# Design review: a minibinder for a Dermacoccaceae diguanylate cyclase

A tryptophan stands out from a helix of the target, about a turn beyond a pair of glycines. The target is a diguanylate cyclase from Dermacoccaceae, possibly just one domain of it, and the binder has 91 residues. All structures here are computed, and every verdict on binding comes from a predicted interface rather than a measurement.

Target sequence: MTNLHTKTAARPLEELETSVLFDVASQAATELGGTYIWLEDHACDVQEAHRWRDADSQLQLERRALHPDDRTSVIAAVRRWGSERRRLDEQHGLR

Starting binder: SVEELAKKFIEVIRRGEVTEEEFEELKREIKESGYDPDELLKIILRLAEEEDYNLINVLIIAGAFGIVPKDPSALPPSLYLTARAIQRAAQ

Predicted structure:
Amino acid sequence: MTNLHTKTAARPLEELETSVLFDVASQAATELGGTYIWLEDHACDVQEAHRWRDADSQLQLERRALHPDDRTSVIAAVRRWGSERRRLDEQHGLR
Amino acid sequence: SVEELAKKFIEVIRRGEVTEEEFEELKREIKESGYDPDELLKIILRLAEEEDYNLINVLIIAGAFGIVPKDPSALPPSLYLTARAIQRAAQ
């Protein structure tokens, strides 16, 4: 029997268990990073490509600095990274 | 049809668990279908999004069933890194 838990959590971030919350942040970072690298690969010139690469590099530094037990910082990261990804999707007509 | 196979996969996701036998049977059916995995994935991800599933997890599970993206840039950008990882793991 293989358990396939895939449902999006509907609860407020503040109510999530710390390990689950950190997983949510990790997924938000993966999504934003994916968008940055996609934009880099589809950039129209080298300067644009470098800007997206730099954005992803900064994201990875922030991700590595995140302490799983610092719930306040993790919640802030989920919100900031999620908001930025949605903004980019809208701005670039993605999805 | 490719859509019927995608719906069969989504039923497994909706149920939330699968036996080893069911896993192998669906994996074989997907392989024998001959459908373009990118086309199948697009339908799966659309259905999953409509039902509010976590698309990264759905894509990972799809990879486990042998549905491996051929062109990660054909998928939504937020899934790009995950698609590339699945593709590389399958080689």
């Amino acid at each position: 029997m293989t358990n396939l838990h895939t449902k999006t959590a509907a609860r407020p971030l503040e109510e999530l268990e710390t390990s689950v919350l950190f997983d949510v942040a990790s997924q938000a970072a993966t999504e934003l990073g994916g968008t940055y690298i996609w934009l880099e690969d589809h950039a129209c010139d080298v300067q644009e490509a470098h800007r997206w690469r730099d954005a992803d590099s900064q994201l990875q530094l922030e991700r590595r600095a995140l302490h799983p037990d610092d719930r306040t910082s993790v919640i802030a990261a989920v919100r900031r990274w999620g908001s930025e990804r949605r903004r980019l999707d809208e701005q670039h007509g993605l999805r | 049809s490719v859509e019927e196979l995608a719906k069969k996969f989504i039923e497994v996701i909706r149920r939330g668990e699968v036996t080893e036998e069911e896993f192998e049977e669906l994996k074989r059916e997907i392989k024998e279908s001959g459908y373009d995995p990118d086309e199948l994935l697009k339908i799966i991800l659309r259905l999953a999004e409509e039902e509010d599933y976590n698309l990264i997890n759905v894509l990972i599970i799809a990879g486990a069933f042998g549905i491996v993206p051929k062109d990660p840039s054909a998928l939504p950008p937020s899934l790009y890194l995950t698609a590339r990882a699945i593709q590389r793991a399958a080689q």

The binder's loops hold the target's N-terminal stretch, Met1 to Thr8, largely through backbone hydrogen bonds. Its fourth and fifth helices meet the target helix running through Gln27, Gly34, Trp38 and Asp41. Each candidate is an edited binder compared with the baseline, the best design so far.

## 1. V2I and D52G

Binder Val2, in the first helix, has no steady target contact. Asp52, in a loop, hydrogen-bonds through its backbone to target Thr8. The candidate is predicted to bind more weakly, with no reliable placement on the target. Glycine may loosen the loop, though the two edits cannot be separated.

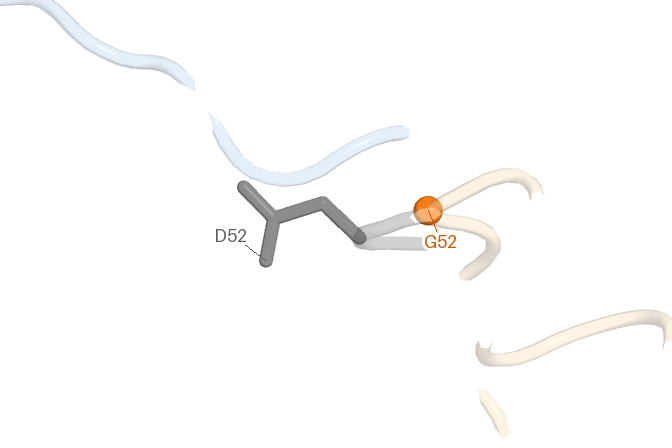
D52G, with no target residue near enough to draw; close-ups show the old side chain in gray, the new in orange and target residues in blue. In every panel, a dashed line is a polar contact in that particular model; the description keeps to bonds found in a majority of the models.

## 2. E17F and D52L

Binder loop residue Glu17 rests against target Met1, while Asp52 bonds to target Thr8. Predicted binding is essentially unchanged, and neither edit is kept. Phe17 still meets Met1, and Leu52 preserves the bonds to Thr8, which suggests that the backbone matters more than the charge at 52.

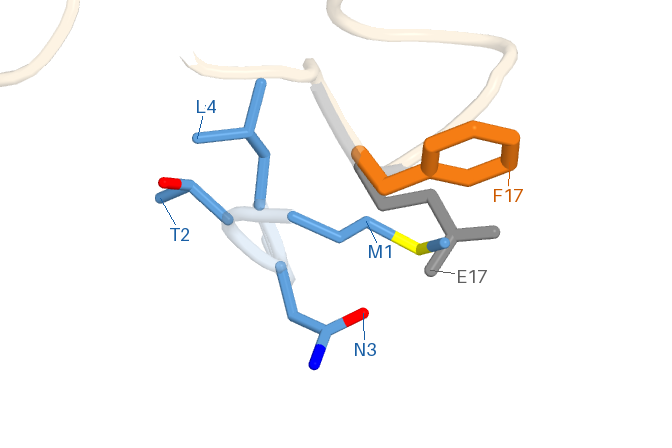
E17F beside target Met1, Thr2, Asn3 and Leu4.

## 3. E51L and P77F

Glu51, in the binder's third helix, makes a backbone hydrogen bond to target Lys7. Pro77, in the fifth, has a backbone bond to target Thr35 and nestles against Thr35, Trp38 and Leu94. Predicted binding is far weaker, and the complex cannot be modelled with confidence. Phenylalanine may be too large for the proline's niche, but E51L could also contribute.

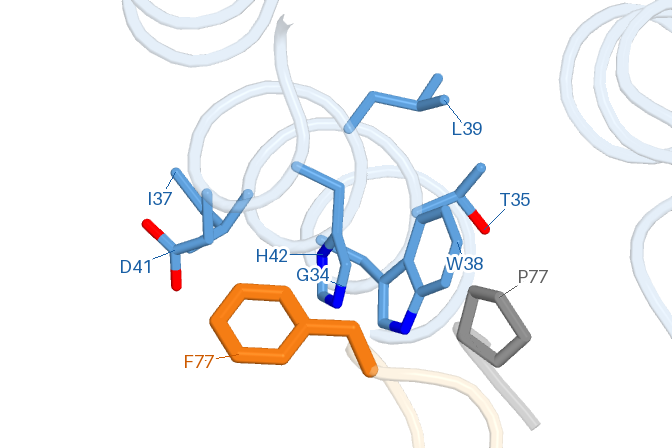
P77F overlaid on the baseline pose, near target Thr35, Trp38 and Leu39.

## 4. N54S

Binder Asn54, in the loop before the fourth helix, pairs its backbone with that of target Thr6 and hydrogen-bonds to target Gln27. This candidate is predicted to bind much more tightly and becomes the baseline.

Ser54 keeps those bonds and adds a backbone hydrogen bond to target Thr8. Elsewhere, binder Arg84 gains a salt bridge to target Asp41, and binder Pro77 no longer leans on target Thr35. The shorter polar side chain probably fits better where the target's N-terminal stretch meets its helix.

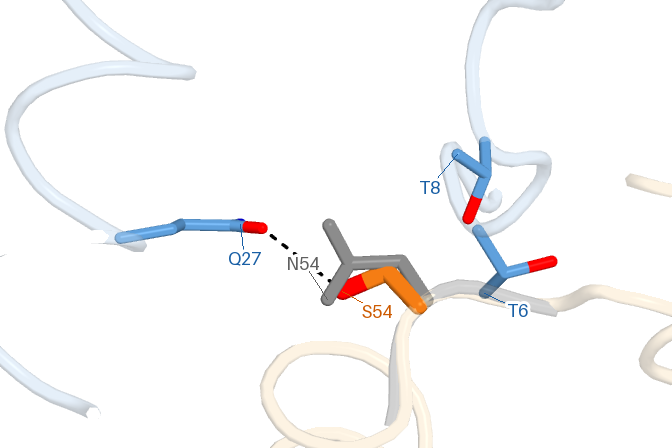
N54S with target Thr6, Thr8 and Gln27.

## 5. V58S

Val58, in the binder's fourth helix, sits against target Thr6. With serine, predicted binding is reduced, so valine stays. Ser58 only grazes Thr6, suggesting that the threonine benefits from nonpolar cover that serine is too small and polar to give.

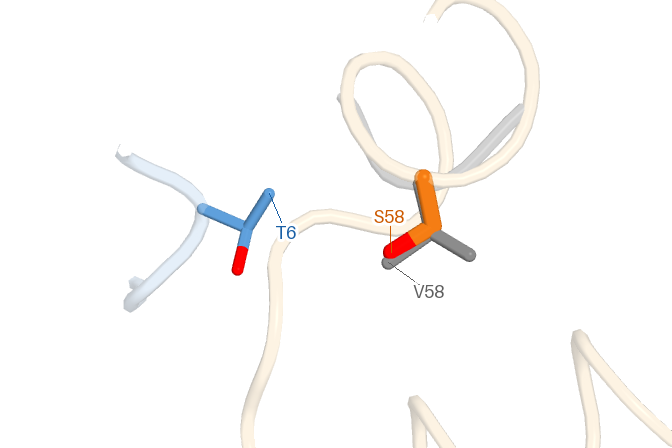
V58S next to target Thr6.

## 6. Q87E

Gln87, in the binder's fifth helix, makes no lasting contact with the target. The edit leaves predicted binding about the same and is not adopted. Glu87 also stays clear of the target. A backbone hydrogen bond appears between binder Ser73 and target Trp38, without evident benefit.

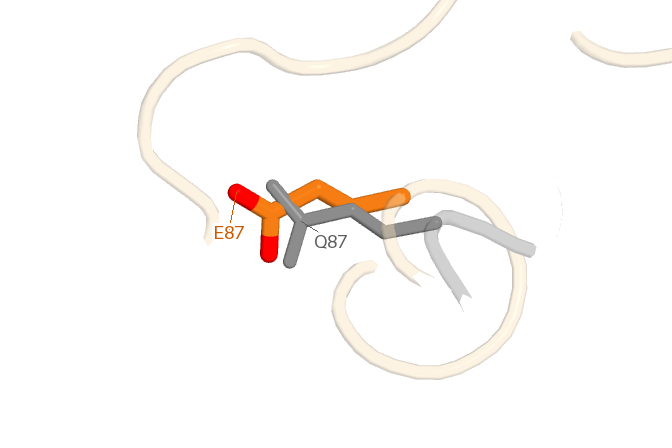
Q87E, with no target residue close enough to show.

## 7. P77T

In the current baseline, binder Pro77 lies against target Trp38 and Leu94. The threonine variant is predicted to bind far more weakly and has no dependable pose. Proline's rigid ring suits both the start of a helix and contact with an aromatic side chain, and losing it could explain both this result and that of candidate 3.

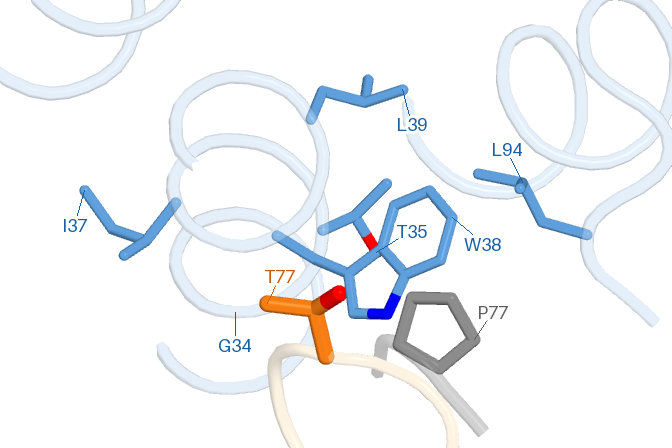
P77T overlaid on the baseline pose, near target Thr35, Trp38 and Leu94.

## 8. I56R

Ile56, in the binder's fourth helix, contacts target Gln27, Thr30 and Glu31. Predicted binding drops sharply, leaving the binder's placement uncertain. Although arginine could in principle pair with Glu31, the spot seems to need compact nonpolar bulk against the carbon atoms of these polar residues.

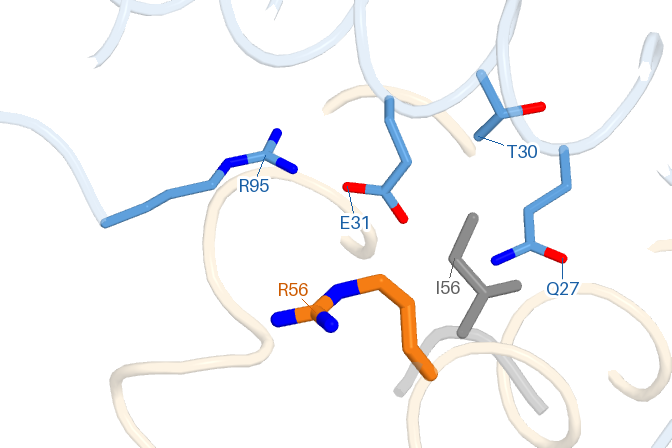
I56R with target Gln27, Thr30, Glu31 and Arg95.

## 9. L81M

Leu81, in the binder's fifth helix, covers target Gly33, Gly34 and Ile37. Methionine makes predicted binding much weaker, and no convincing complex emerges. Glycines let a partner helix approach closely, so a longer side chain may lack room.

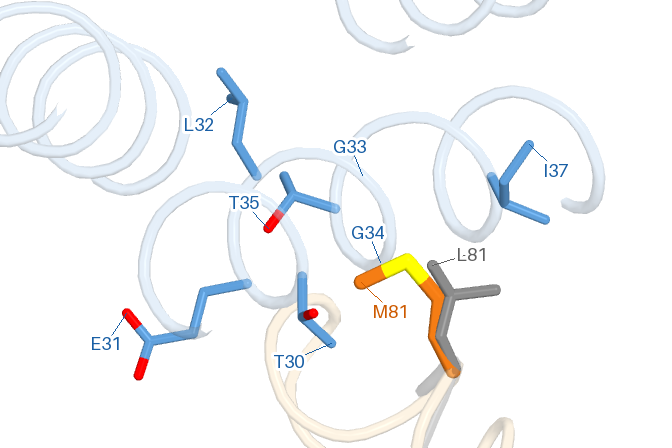
L81M overlaid on the baseline pose, near target Gly33, Gly34 and Ile37.

## 10. Y80M

Binder Tyr80, in the same helix, lies against target Gly34, Ile37, Trp38 and Asp41, and hydrogen-bonds to Asp41. The candidate is predicted to bind far more weakly, without a trustworthy pose. Methionine offers neither the flat ring nor the hydroxyl, and either loss could account for the decline.

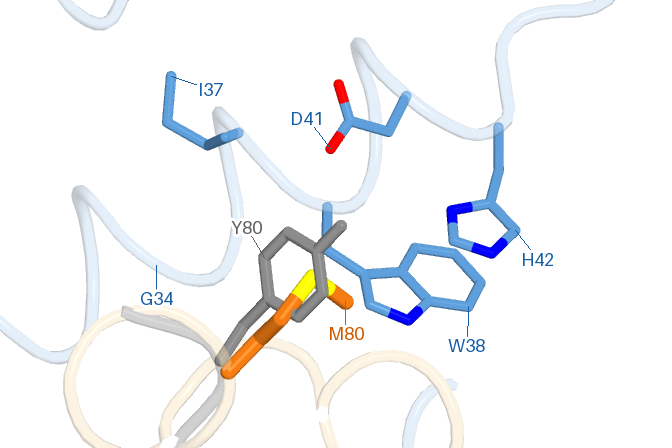
Y80M overlaid on the baseline pose, near target Ile37, Trp38 and Asp41.

## 11. I56T

Binder Ile56 spans target Gln27, Thr30 and Glu31. Predicted binding is weaker with threonine, and the baseline stands. Thr56 still touches Gln27 and hydrogen-bonds to Glu31, but loses the close fit against Thr30 and Glu31. The salt bridge from binder Arg84 to target Asp41 also disappears. The new hydrogen bond apparently cannot repay the lost nonpolar contact.

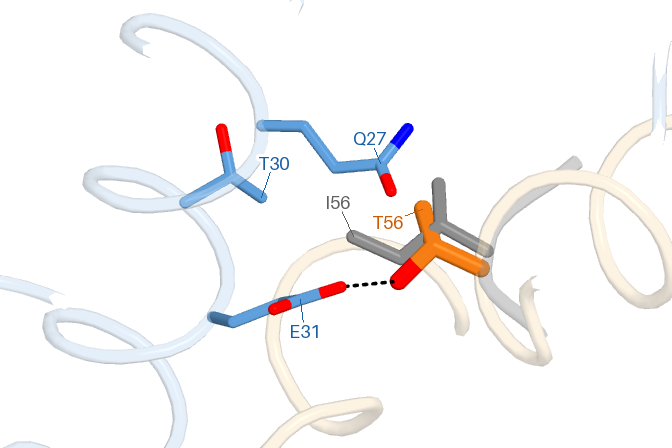
I56T with target Gln27, Thr30 and Glu31.

## 12. S78Y and L81I

In the binder's fifth helix, Ser78 abuts target Glu31, and Leu81 faces target Gly33, Gly34 and Ile37. Together the edits greatly reduce predicted binding, and the pose becomes unreliable. Tyrosine may crowd the closely spaced helices, but neither edit is tested alone.

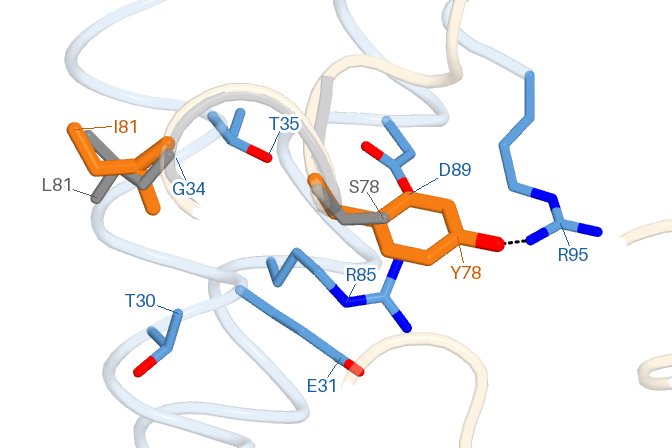
S78Y and L81I with target residues including Glu31, Gly34 and Arg85.

## 13. P76I

Pro76, in the loop before the binder's fifth helix, touched target Arg95 in the starting design but has no steady contact in the baseline. Predicted binding is improved, and P76I joins N54S in the new baseline.

Ile76 reaches Arg95, plausibly giving its long carbon chain a nonpolar partner. Binder Ser78 gains contact with target Arg85. The bond from binder Ser73 to target Trp38 also appears, though it brought no gain in candidate 6.

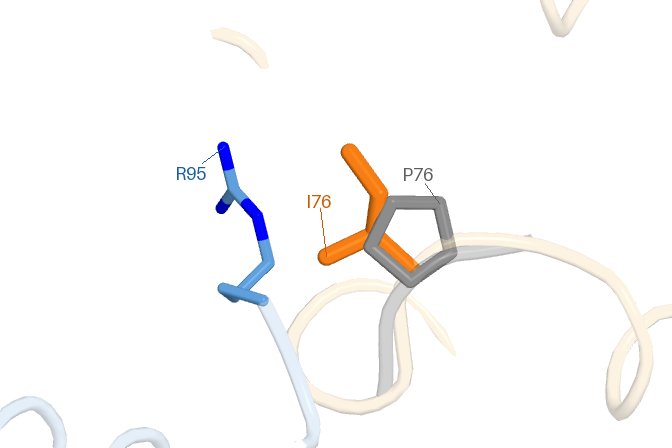
P76I beside target Arg95.

## 14. L55V

Leu55, in the binder's fourth helix, only brushes target Arg95. The valine variant is predicted to bind much more weakly and is dropped. Val55 makes glancing contact with target Gln27 and Glu31 instead. These contacts do not explain so large a loss; leucine may support the binder's own fold.

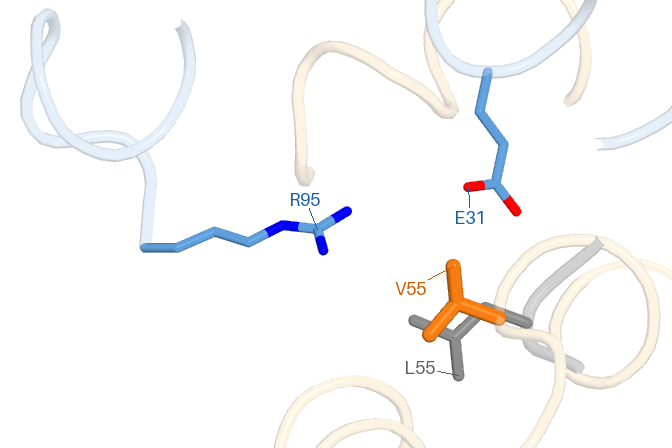
L55V with target Glu31 and Arg95.

## 15. L81V

Binder Leu81 lies over target Gly33, Gly34 and Ile37. With valine, predicted binding holds roughly level, so the baseline keeps leucine. Val81 retains Gly34 and Ile37 but gives up Gly33, a contact that appears dispensable. Shortening this side chain is tolerated where lengthening it was not.

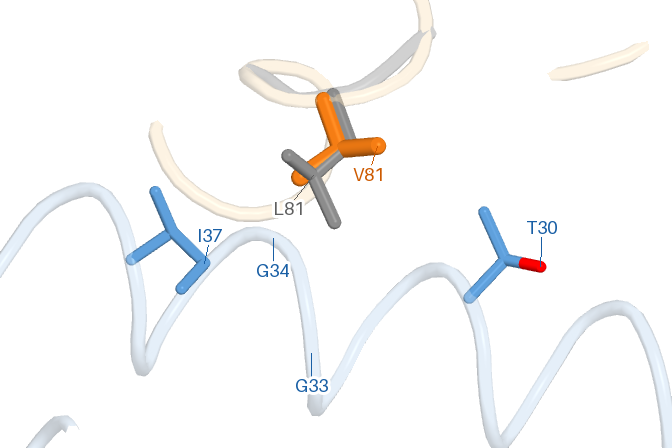
L81V with target Thr30, Gly33, Gly34 and Ile37.

## 16. I56A and T82R

Binder Ile56 fits against target Gln27, Thr30 and Glu31, while Thr82, in the binder's fifth helix, lightly touches Thr30. Predicted binding is far weaker, and the model finds no credible arrangement. Removing isoleucine's bulk would fit the earlier losses at 56, although the large, charged Arg82 may share responsibility.

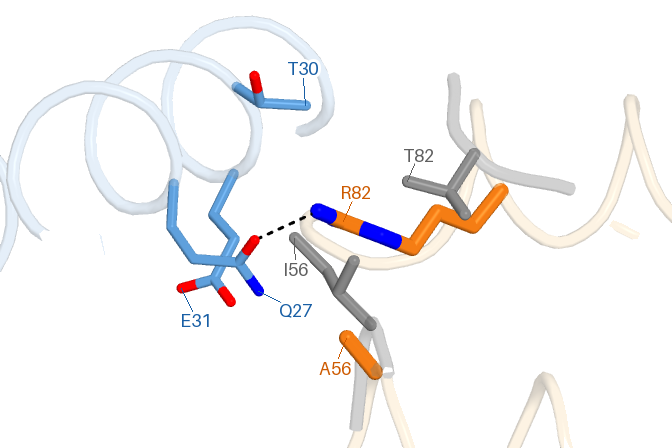
I56A and T82R with target Gln27, Thr30 and Glu31.

## 17. L81N and T82V

Binder Leu81 contacts target Gly33, Gly34 and Ile37, and its neighbor Thr82 skims target Thr30. This candidate is predicted to bind more tightly, and both edits enter the baseline.

Asn81 meets Gly34 and Ile37, as valine did, and Val82 still only skims Thr30. The contacts offer no clear explanation, and neither edit can be credited alone.

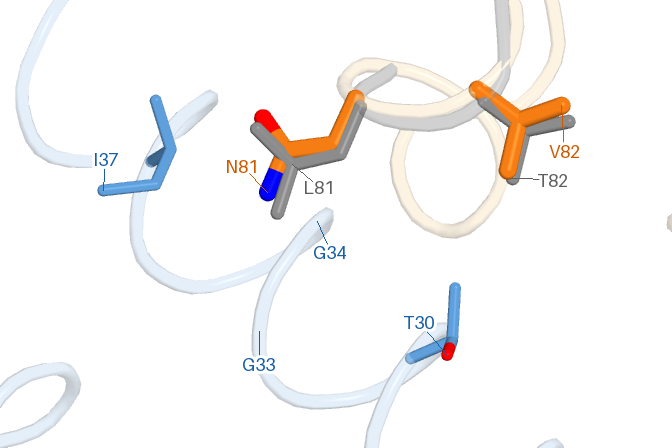
L81N and T82V with target Thr30, Gly33, Gly34 and Ile37.

## 18. E17L

Binder Glu17 lies beside target Met1. Predicted binding shows no real change, and the edit is not kept. Leu17 maintains the contact, as phenylalanine did in candidate 2, so extra hydrophobicity seems to earn nothing at this end of the target.

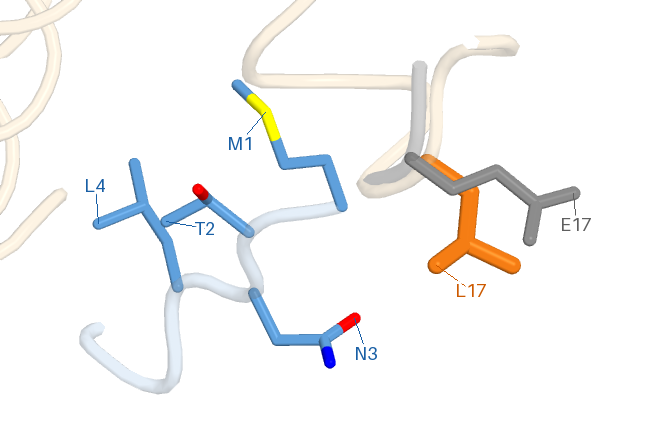
E17L beside target Met1, Thr2, Asn3 and Leu4.

## The final design

Candidate 17 is the best overall, carrying N54S, P76I, L81N and T82V. It has a confidently modelled interface and is predicted to bind much more tightly than the starting design.

Final binder: SVEELAKKFIEVIRRGEVTEEEFEELKREIKESGYDPDELLKIILRLAEEEDYSLINVLIIAGAFGIVPKDPSALIPSLYNVARAIQRAAQ

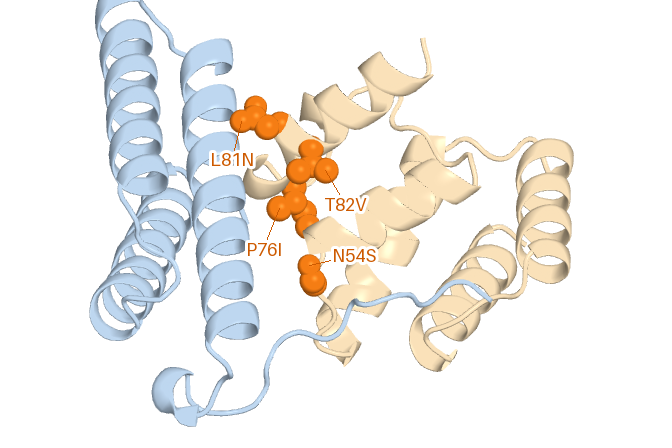
The final complex, with the target in pale blue, the binder in pale orange and side chains that differ from the start as orange spheres.

## What this target wants

Along the target's N-terminal stretch, the predictions favor backbone hydrogen bonds from binder positions 16, 18, 51, 52 and 54. Small, polar serine is preferred to asparagine at 54, where it also bonds to target Gln27, and nonpolar valine at 58 covers target Thr6.

Against the target's helix, they favor binder Ile56 over Gln27, Thr30 and Glu31, Pro77 against Trp38, and Tyr80 beside Trp38 with a hydrogen bond to Asp41. Binder position 81, facing target Gly34 and Ile37, accepts leucine or valine and does best as asparagine paired with Val82. Isoleucine at 76 supplies nonpolar contact with target Arg95.

The predictions argue against replacing binder Pro77 or Tyr80, putting a polar or charged residue at 56, using serine at 58, shortening Leu55 or lengthening 81 to methionine. Glycine at 52 and bulky residues at 78 or 82 are suspect, though seen only in paired edits. The edits tried at 17 and 87 bring no predicted gain.